Side-chain replacements in a nanobody against a Sphingobacterium DNA alkylation repair protein

The surface covered by the nanobody was a mostly helical patch on a DNA alkylation repair protein from an unclassified Sphingobacterium. It mixed aliphatic side chains and tyrosines with polar and charged groups. All structures and binding outcomes described here were computed, with no experimental measurements behind them.

Target sequence: MPAEKITSKVRIREILEQAKFCWKHQGQNALLMAIHEGLLKKKVSFPLLEFAAREMALWIPENEQLAFTDTLVATKEMGSYVIAGIILQLRLPLHLEQSIQGACTYIVTGDQWYICDIIGERVLGHALVTFPEKTIPLLKQLAKYSDKWIVRAIGVATHYAVKKGLSPKFVEIVFKLLLSLSNATDFHVKKGIG

Starting nanobody sequence: EVQLLESGGGLVQPGGSLRLSCAASGRILSSGRLAWFRQAPGKERELVSEIFRSGVTHYADSVKGRFTISRDNSKNTLYLQMNSLKPEDTAVYYCNAKAFENLRIYGYWGQGTLVTVSS

The predicted pose of the binder on its target:
């Protein structure tokens, strides 16, 4: 049987109300099961998964959100990285460094190009465009260690931030950082910078 | 400088149990994702289990329900309790740590410990 396709925010809200009910009565494992069966195993566009993530962030307490993102990532589902990325993104204003550290951990432990690109764009890219003065020093520090996925993620983040209007002053700084990393011969690094 | 040292491997009969330990020479076990991998002869290294900083765990389908990952931060040690062992669990088991500390990503591998499940 082909996987069900979900194409509307109304349907997403119905699924999330079921998941919230499961969470309130049976705890976080039941929440995960409801999200896994209702969303992660279905055909759902990235924008709709992002909508779902923003909705869940309204009722999952802030102090439980990082455990929830770990739960999502542990499923190894592609959609779980979209949801986790948006939850970490929503935490950037109050927990900038913590969110970037969490994203980097998921990127390096996931060890897949799509995890790097999904989370890198949504967390590092968003941080760069939104908080460039605070984010650029963190990216420079991360880049010192030449991890292939982190270097790719910096490239992905830069591409996203430039597309979203990062000012020319910061573009020049980040481009110089990327050039200093261009001697890496790793295939995934070149694609990220590329 | 950080080193990971696995121990607890050996020869065991099918249905038996072993407990693997991974001791770290530096302080990395409290801040990162920790994992056990294994590599059987002629096969690629595969993830067996992992534990995140929050305590959330993940298990490969082939070991779910039989293996339990845990850590003791006071002893700077990662464990893998392996129950109901099968011949197909025969492999070299590796401890892996990917830690985030002071805006640095650290990756460390142990040298491995051999587990042989044979009648």
């Amino acid at each position: 049987m082909p996987a069900e396709k979900i194409t509307s925010k109304v349907r997403i809200r119905e699924i999330l109300e079921q998941a919230k009910f499961c969470w309130k009565h049976q705890g976080q494992n039941a929440l995960l099961m409801a999200i896994h069966e209702g969303l992660l195993k279905k055909k759902v566009s990235f924008p709709l998964l992002e909508f779902a993530a923003r909705e869940m962030a309204l009722w999952i307490p802030e102090n439980e959100q990082l455990a929830f993102t770990d739960t999502l990532v542990a499923t190894k589902e592609m959609g779980s990285y979209v949801i986790a990325g948006i939850i970490l993104q929503l935490r950037l204003p109050l927990h900038l460094e913590q969110s970037i550290q969490g994203a980097c951990t998921y990127i390096v432990t996931g060890d897949q190009w799509y995890i790097c690109d999904i989370i890198g764009e949504r967390v590092l890219g968003h941080a760069l465009v939104t908080f460039p003065e605070k984010t650029i020093p963190l990216l420079k520090q991360l880049a010192k260690y030449s991890d292939k996925w982190i270097v790719r993620a910096i490239g992905v983040a830069t591409h996203y931030a430039v597309k979203k209007g990062l000012s020319p002053k910061f573009v020049e700084i980040v481009f110089k950082l990327l050039l200093s990393l261009s001697n890496a011969t790793d295939f995934h690094v070149k694609k990220g910078i590329g | 400088e950080v080193q990971l040292l696995e121990s607890g491997g050996g020869l065991v009969q099918p249905g038996g149990s072993l407990r693997l330990s991974c001791a770290a020479s530096g302080r990395i076990l409290s801040s990162g994702r920790l994992a056990w991998f294994r590599q059987a002869p002629g096969k690629e290294r595969e993830l067996v289990s992992e534990i995140f900083r929050s305590g959330v765990t993940h298990y490969a389908d082939s070991v779910k329900g039989r293996f339990t990952i845990s850590r003791d931060n006071s002893k700077n040690t990662l464990y893998l309790q392996m129950n109901s062992l099968k011949p197909e669990d025969t492999a070299v088991y590796y401890c892996n740590a990917k830690a985030f500390e002071n805006l640095r990503i650290y990756g460390y591998w142990g040298q491995g410990t051999l587990v042989t499940v044979s009648s």

Residues were numbered sequentially along each chain, without an antibody numbering scheme. The nanobody's CDR1 loop met target Thr109 through Arg33. CDR2 lay mainly along target residues Ala67 to Lys76, while CDR3 reached the stretches from Glu97 to Thr109 and from Leu138 to Tyr145. Each mutant was made from, and compared with, the best design so far, called the baseline.

Applied to the starting nanobody, Leu103Met in CDR3 was predicted to benefit binding. Leucine had rested against target Glu97, Gln101, Leu138 and Gln141. Methionine kept these neighbours and also reached Ile100 and Leu142, suggesting that its longer, unbranched chain fitted more fully between the helices. This mutant became the baseline.

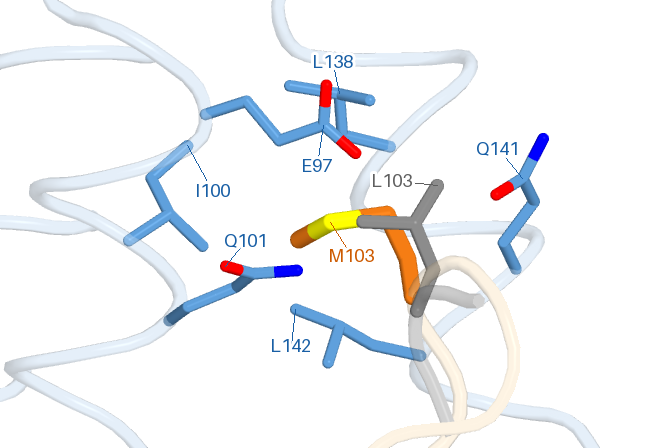
Leu103Met, with the old side chain in gray, the new one in orange, and target Glu97, Ile100, Gln101, Leu138, Gln141 and Leu142 in blue. These views use one predicted model apiece and draw its polar contacts as dashes; only those that persist from model to model count as bonds in the text.

The Phe52Glu mutant fell far short of the baseline in predicted binding. The CDR2 phenylalanine had lain against target Asp70, Val73, Ala74 and Tyr106, whereas the mutant could not be placed reliably on the target. Removing the ring and bringing a negative charge near Asp70 were both plausible costs.

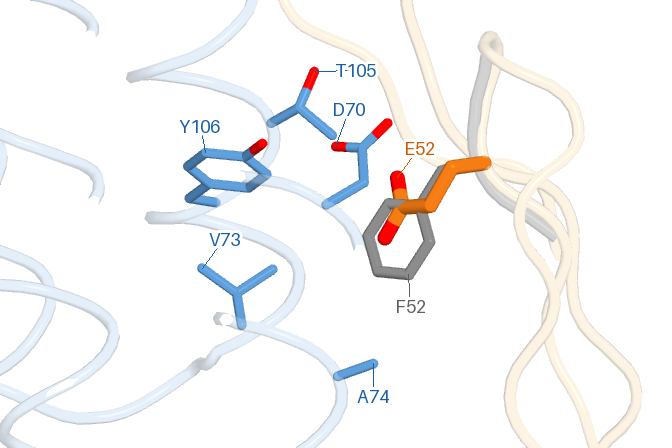
Phe52Glu laid onto the earlier design's pose, with target Asp70, Val73, Ala74 and Tyr106.

Arg33Pro in CDR1 appeared highly detrimental to modelled binding. Proline retained arginine's contact with target Thr109 and added Thr105, so the contacts did not explain the loss. Its ring, which restricts the backbone and removes an amide hydrogen, may have disturbed the nanobody's local structure.

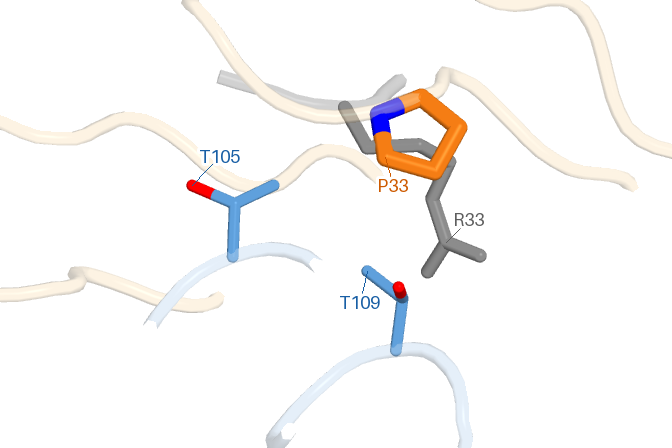
Arg33Pro beside target Thr105 and Thr109.

Set against the baseline, Arg33Asn was computed to bind worse. Asparagine still touched target Thr109, although nanobody His58 lost its packing against target Ala74. The shorter, uncharged side chain may have altered how the nanobody sat.

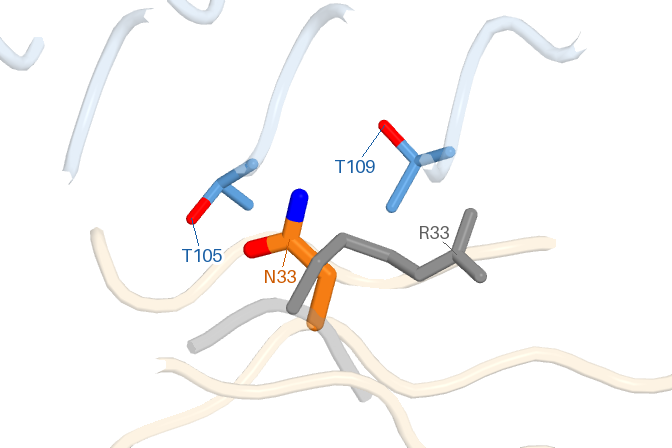
Arg33Asn with target Thr105 and Thr109.

For Phe52Thr, the predicted consequence was much weaker binding. No dependable arrangement of the complex emerged to replace the ring's contacts with target Asp70, Val73, Ala74 and Tyr106. Because threonine is uncharged, repulsion alone could not account for the sensitivity of this position.

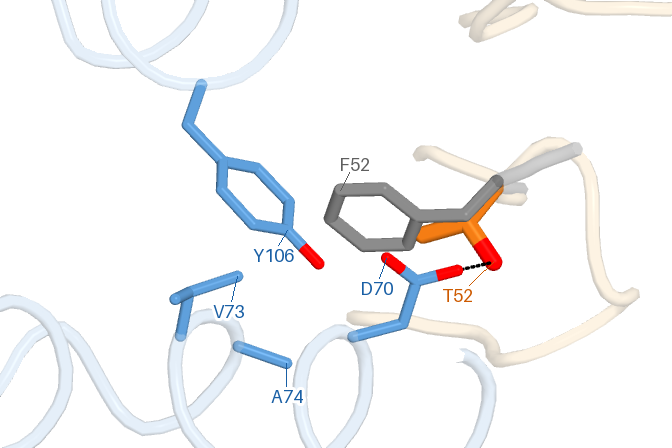
Phe52Thr near target Asp70, Val73, Ala74 and Tyr106.

With Met103Leu and Arg104Tyr together in CDR3, the nanobody was predicted to bind far less tightly. The restored leucine lacked methionine's contacts with target Ile100, Gln141 and Leu142, while tyrosine lay against target Tyr145 as arginine had. Undoing the earlier gain probably contributed, but the effect of the tyrosine was not isolated.

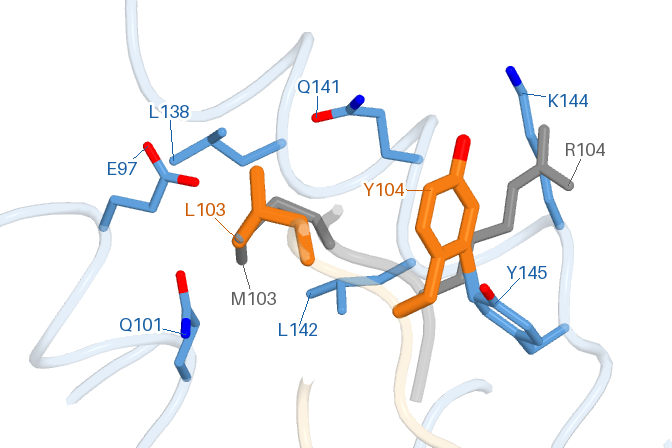
Met103Leu and Arg104Tyr among target Glu97, Gln101, Leu138, Gln141, Leu142 and Tyr145.

Introduced into the baseline, Phe52Ser was predicted to harm binding severely. Again the nanobody's placement was uncertain. A small hydroxyl side chain presumably could not cover the nonpolar surface of target Val73, Ala74 and Tyr106 as phenylalanine had.

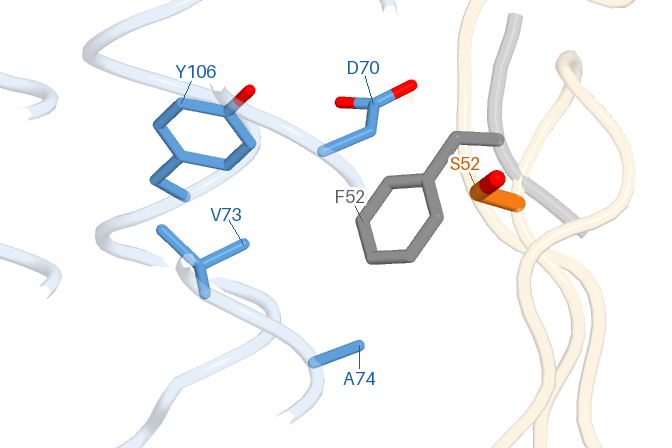
Phe52Ser with target Asp70, Val73, Ala74 and Tyr106.

The Ser54Glu mutant greatly underperformed the baseline in computed binding. This CDR2 serine had touched target Ala67 and formed a hydrogen bond to Asp70. Glutamate contacted both and reached Leu66, but the hydrogen bond was gone. Exchanging a hydroxyl donor for a carboxylate beside an aspartate probably outweighed the added packing.

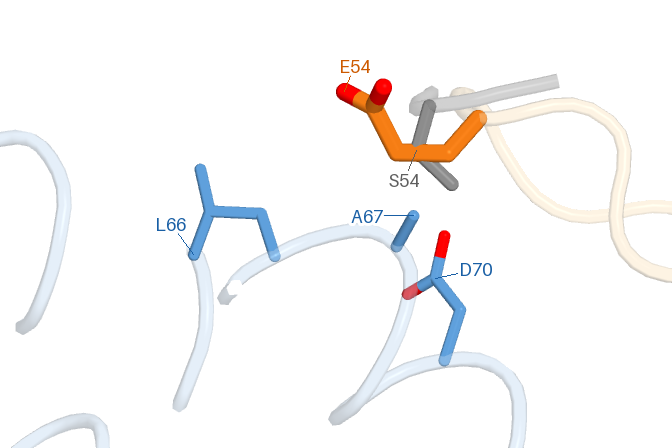
Ser54Glu beside target Leu66, Ala67 and Asp70.

Ser31Arg in CDR1 appeared beneficial to predicted binding. Neither serine nor arginine made a persistent contact with the target, so direct interactions did not explain the gain. Longer-range electrostatics or an effect on loop shape remained possible. Arg31 joined Met103 in the baseline.

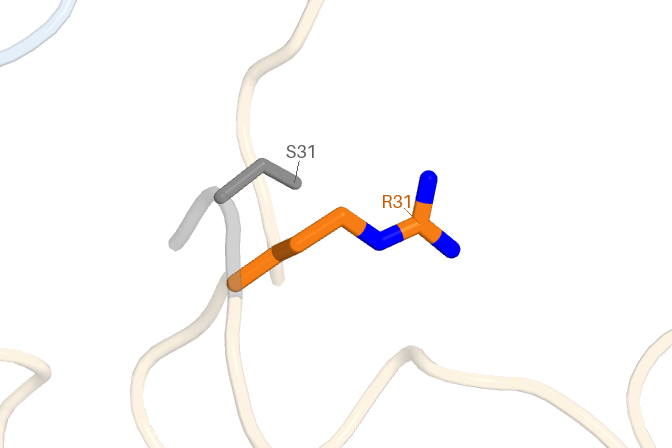
Ser31Arg, with no target residue close enough to be drawn.

Compared with this new baseline, the combination of Arg33Gln and Arg104Leu was modelled to bind worse. Glutamine kept target Thr109 and added Thr105, while leucine kept Tyr145 and added Lys144. However, the backbone hydrogen bond from nanobody Met103 to target Gln101 disappeared. That loss or the removal of positive charge may have mattered, but neither replacement could be blamed alone.

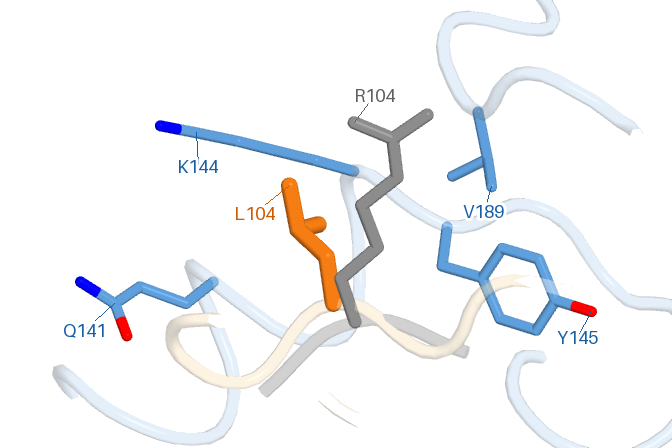
Arg104Leu near target Gln141, Lys144 and Tyr145.

When Arg33Tyr was paired with Glu101Ser, predicted binding held about level. Tyrosine touched target Thr105 as well as Thr109, and the CDR3 serine gave up glutamate's glancing contact with target Gln101. Elsewhere, nanobody Val56 gained target Ala67, but His58 lost target Lys76, Phe100 lost target Leu142, and Met103 lost its backbone hydrogen bond. Gains and losses may have balanced, and the pair was not carried forward.

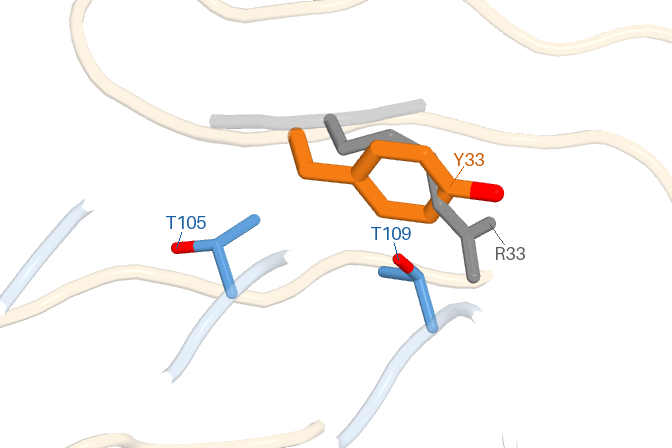
Arg33Tyr beside target Thr105 and Thr109.

With His58Tyr in CDR2 and Ile105Leu in CDR3, the nanobody was expected to bind more tightly. Tyrosine packed against target Ala74 and Lys76, though without histidine's hydrogen bond to the Ala74 backbone. Leucine kept isoleucine's contact with target Val108 and reached Asp147, while nanobody Phe100 gained target Thr105 and Val108. Closer seating of CDR3 was a plausible explanation, although the credit could not be divided. Both replacements entered the baseline.

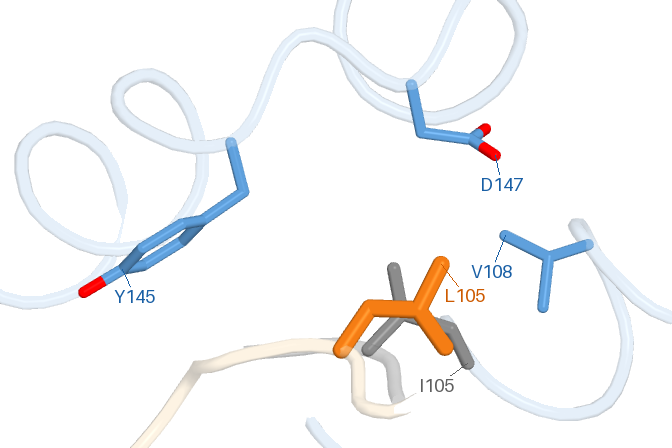
Ile105Leu with target Val108, Tyr145 and Asp147.

Applied together, Phe52Met and Ser54Ala were predicted to be very damaging to binding. Methionine retained target Asp70 and Tyr106 but lost Val73 and Ala74. Alanine only grazed Asp70, to which serine had made side-chain and backbone hydrogen bonds. Lost packing and lost polar interactions could both have contributed.

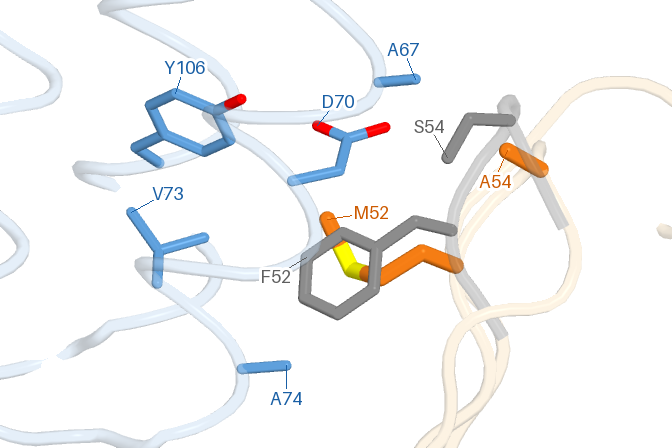
Phe52Met and Ser54Ala among target Ala67, Asp70, Val73, Ala74 and Tyr106.

The Phe100Ser mutant trailed far behind the baseline in modelled binding. The CDR3 ring had nestled among target Gln101, Cys104, Thr105, Val108, Leu142 and Ile150. Serine packed only against Gln101, and its new backbone hydrogen bond to Thr105 apparently could not repay the loss of so much nonpolar contact.

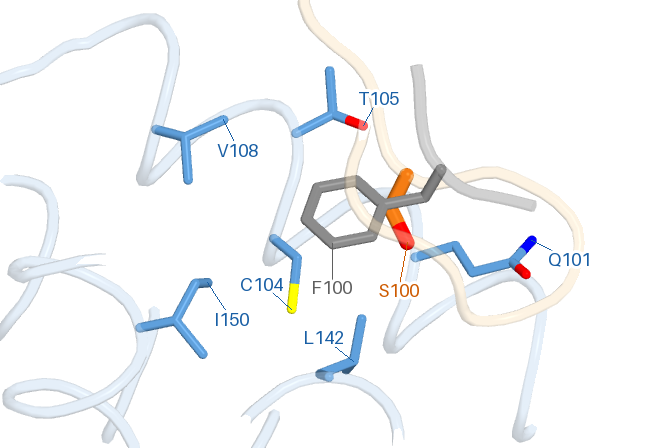
Phe100Ser with target Gln101, Cys104, Thr105, Val108, Leu142 and Ile150.

Phe52Leu appeared detrimental to computed binding. Leucine kept target Asp70 but lost Val73, Ala74 and Tyr106, and nanobody Tyr58 also lost target Ala74. The penalty was milder than those of the polar replacements on an earlier baseline, suggesting that hydrophobicity helped but could not substitute for the ring's size and shape.

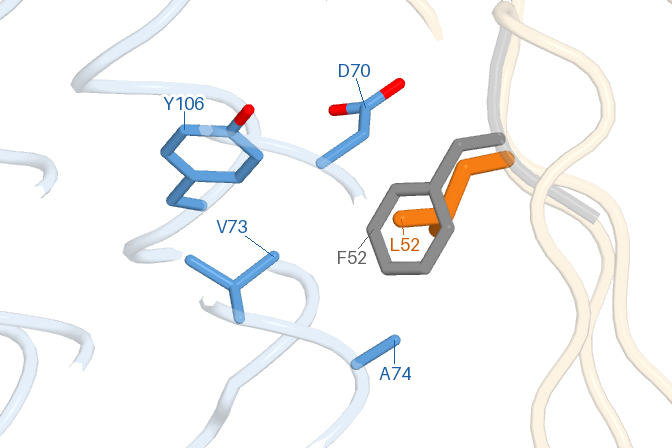
Phe52Leu near target Asp70, Val73, Ala74 and Tyr106.

The best design overall carried Ser31Arg, His58Tyr, Leu103Met and Ile105Leu, and was predicted to bind far better than the starting nanobody.

Final sequence: EVQLLESGGGLVQPGGSLRLSCAASGRILSRGRLAWFRQAPGKERELVSEIFRSGVTYYADSVKGRFTISRDNSKNTLYLQMNSLKPEDTAVYYCNAKAFENMRLYGYWGQGTLVTVSS

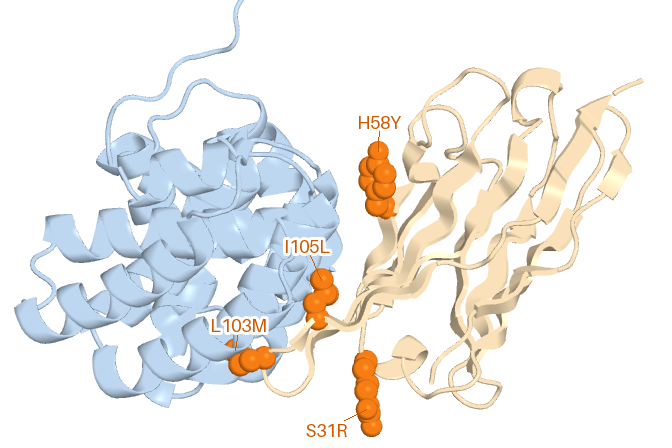
The whole final complex, with the target in pale blue, the nanobody in pale orange and the side chains that differ from the start as orange spheres.

Taken together, the predictions favoured a binder anchored by phenylalanines at positions 52 and 100, the first covering target Val73, Ala74 and Tyr106, the second sitting among Cys104, Val108, Leu142 and Ile150. They also favoured a long, flexible, nonpolar methionine at binder position 103 and a small hydrogen-bond donor at 54, facing target Asp70. Binder Tyr58 and Leu105 were supported as a pair, and Arg31 without an evident contact. The salt bridge from binder Glu50 to target Lys76 persisted, though its importance was untested.

The predictions argued against small polar residues at either anchor, even leucine at position 52, acidic side chains near target Asp70, and proline or asparagine at binder position 33. Arginine remained the best-supported choice at 33 and 104, although tyrosine at 33 was tolerated alongside Glu101Ser, and position 104 was never changed alone.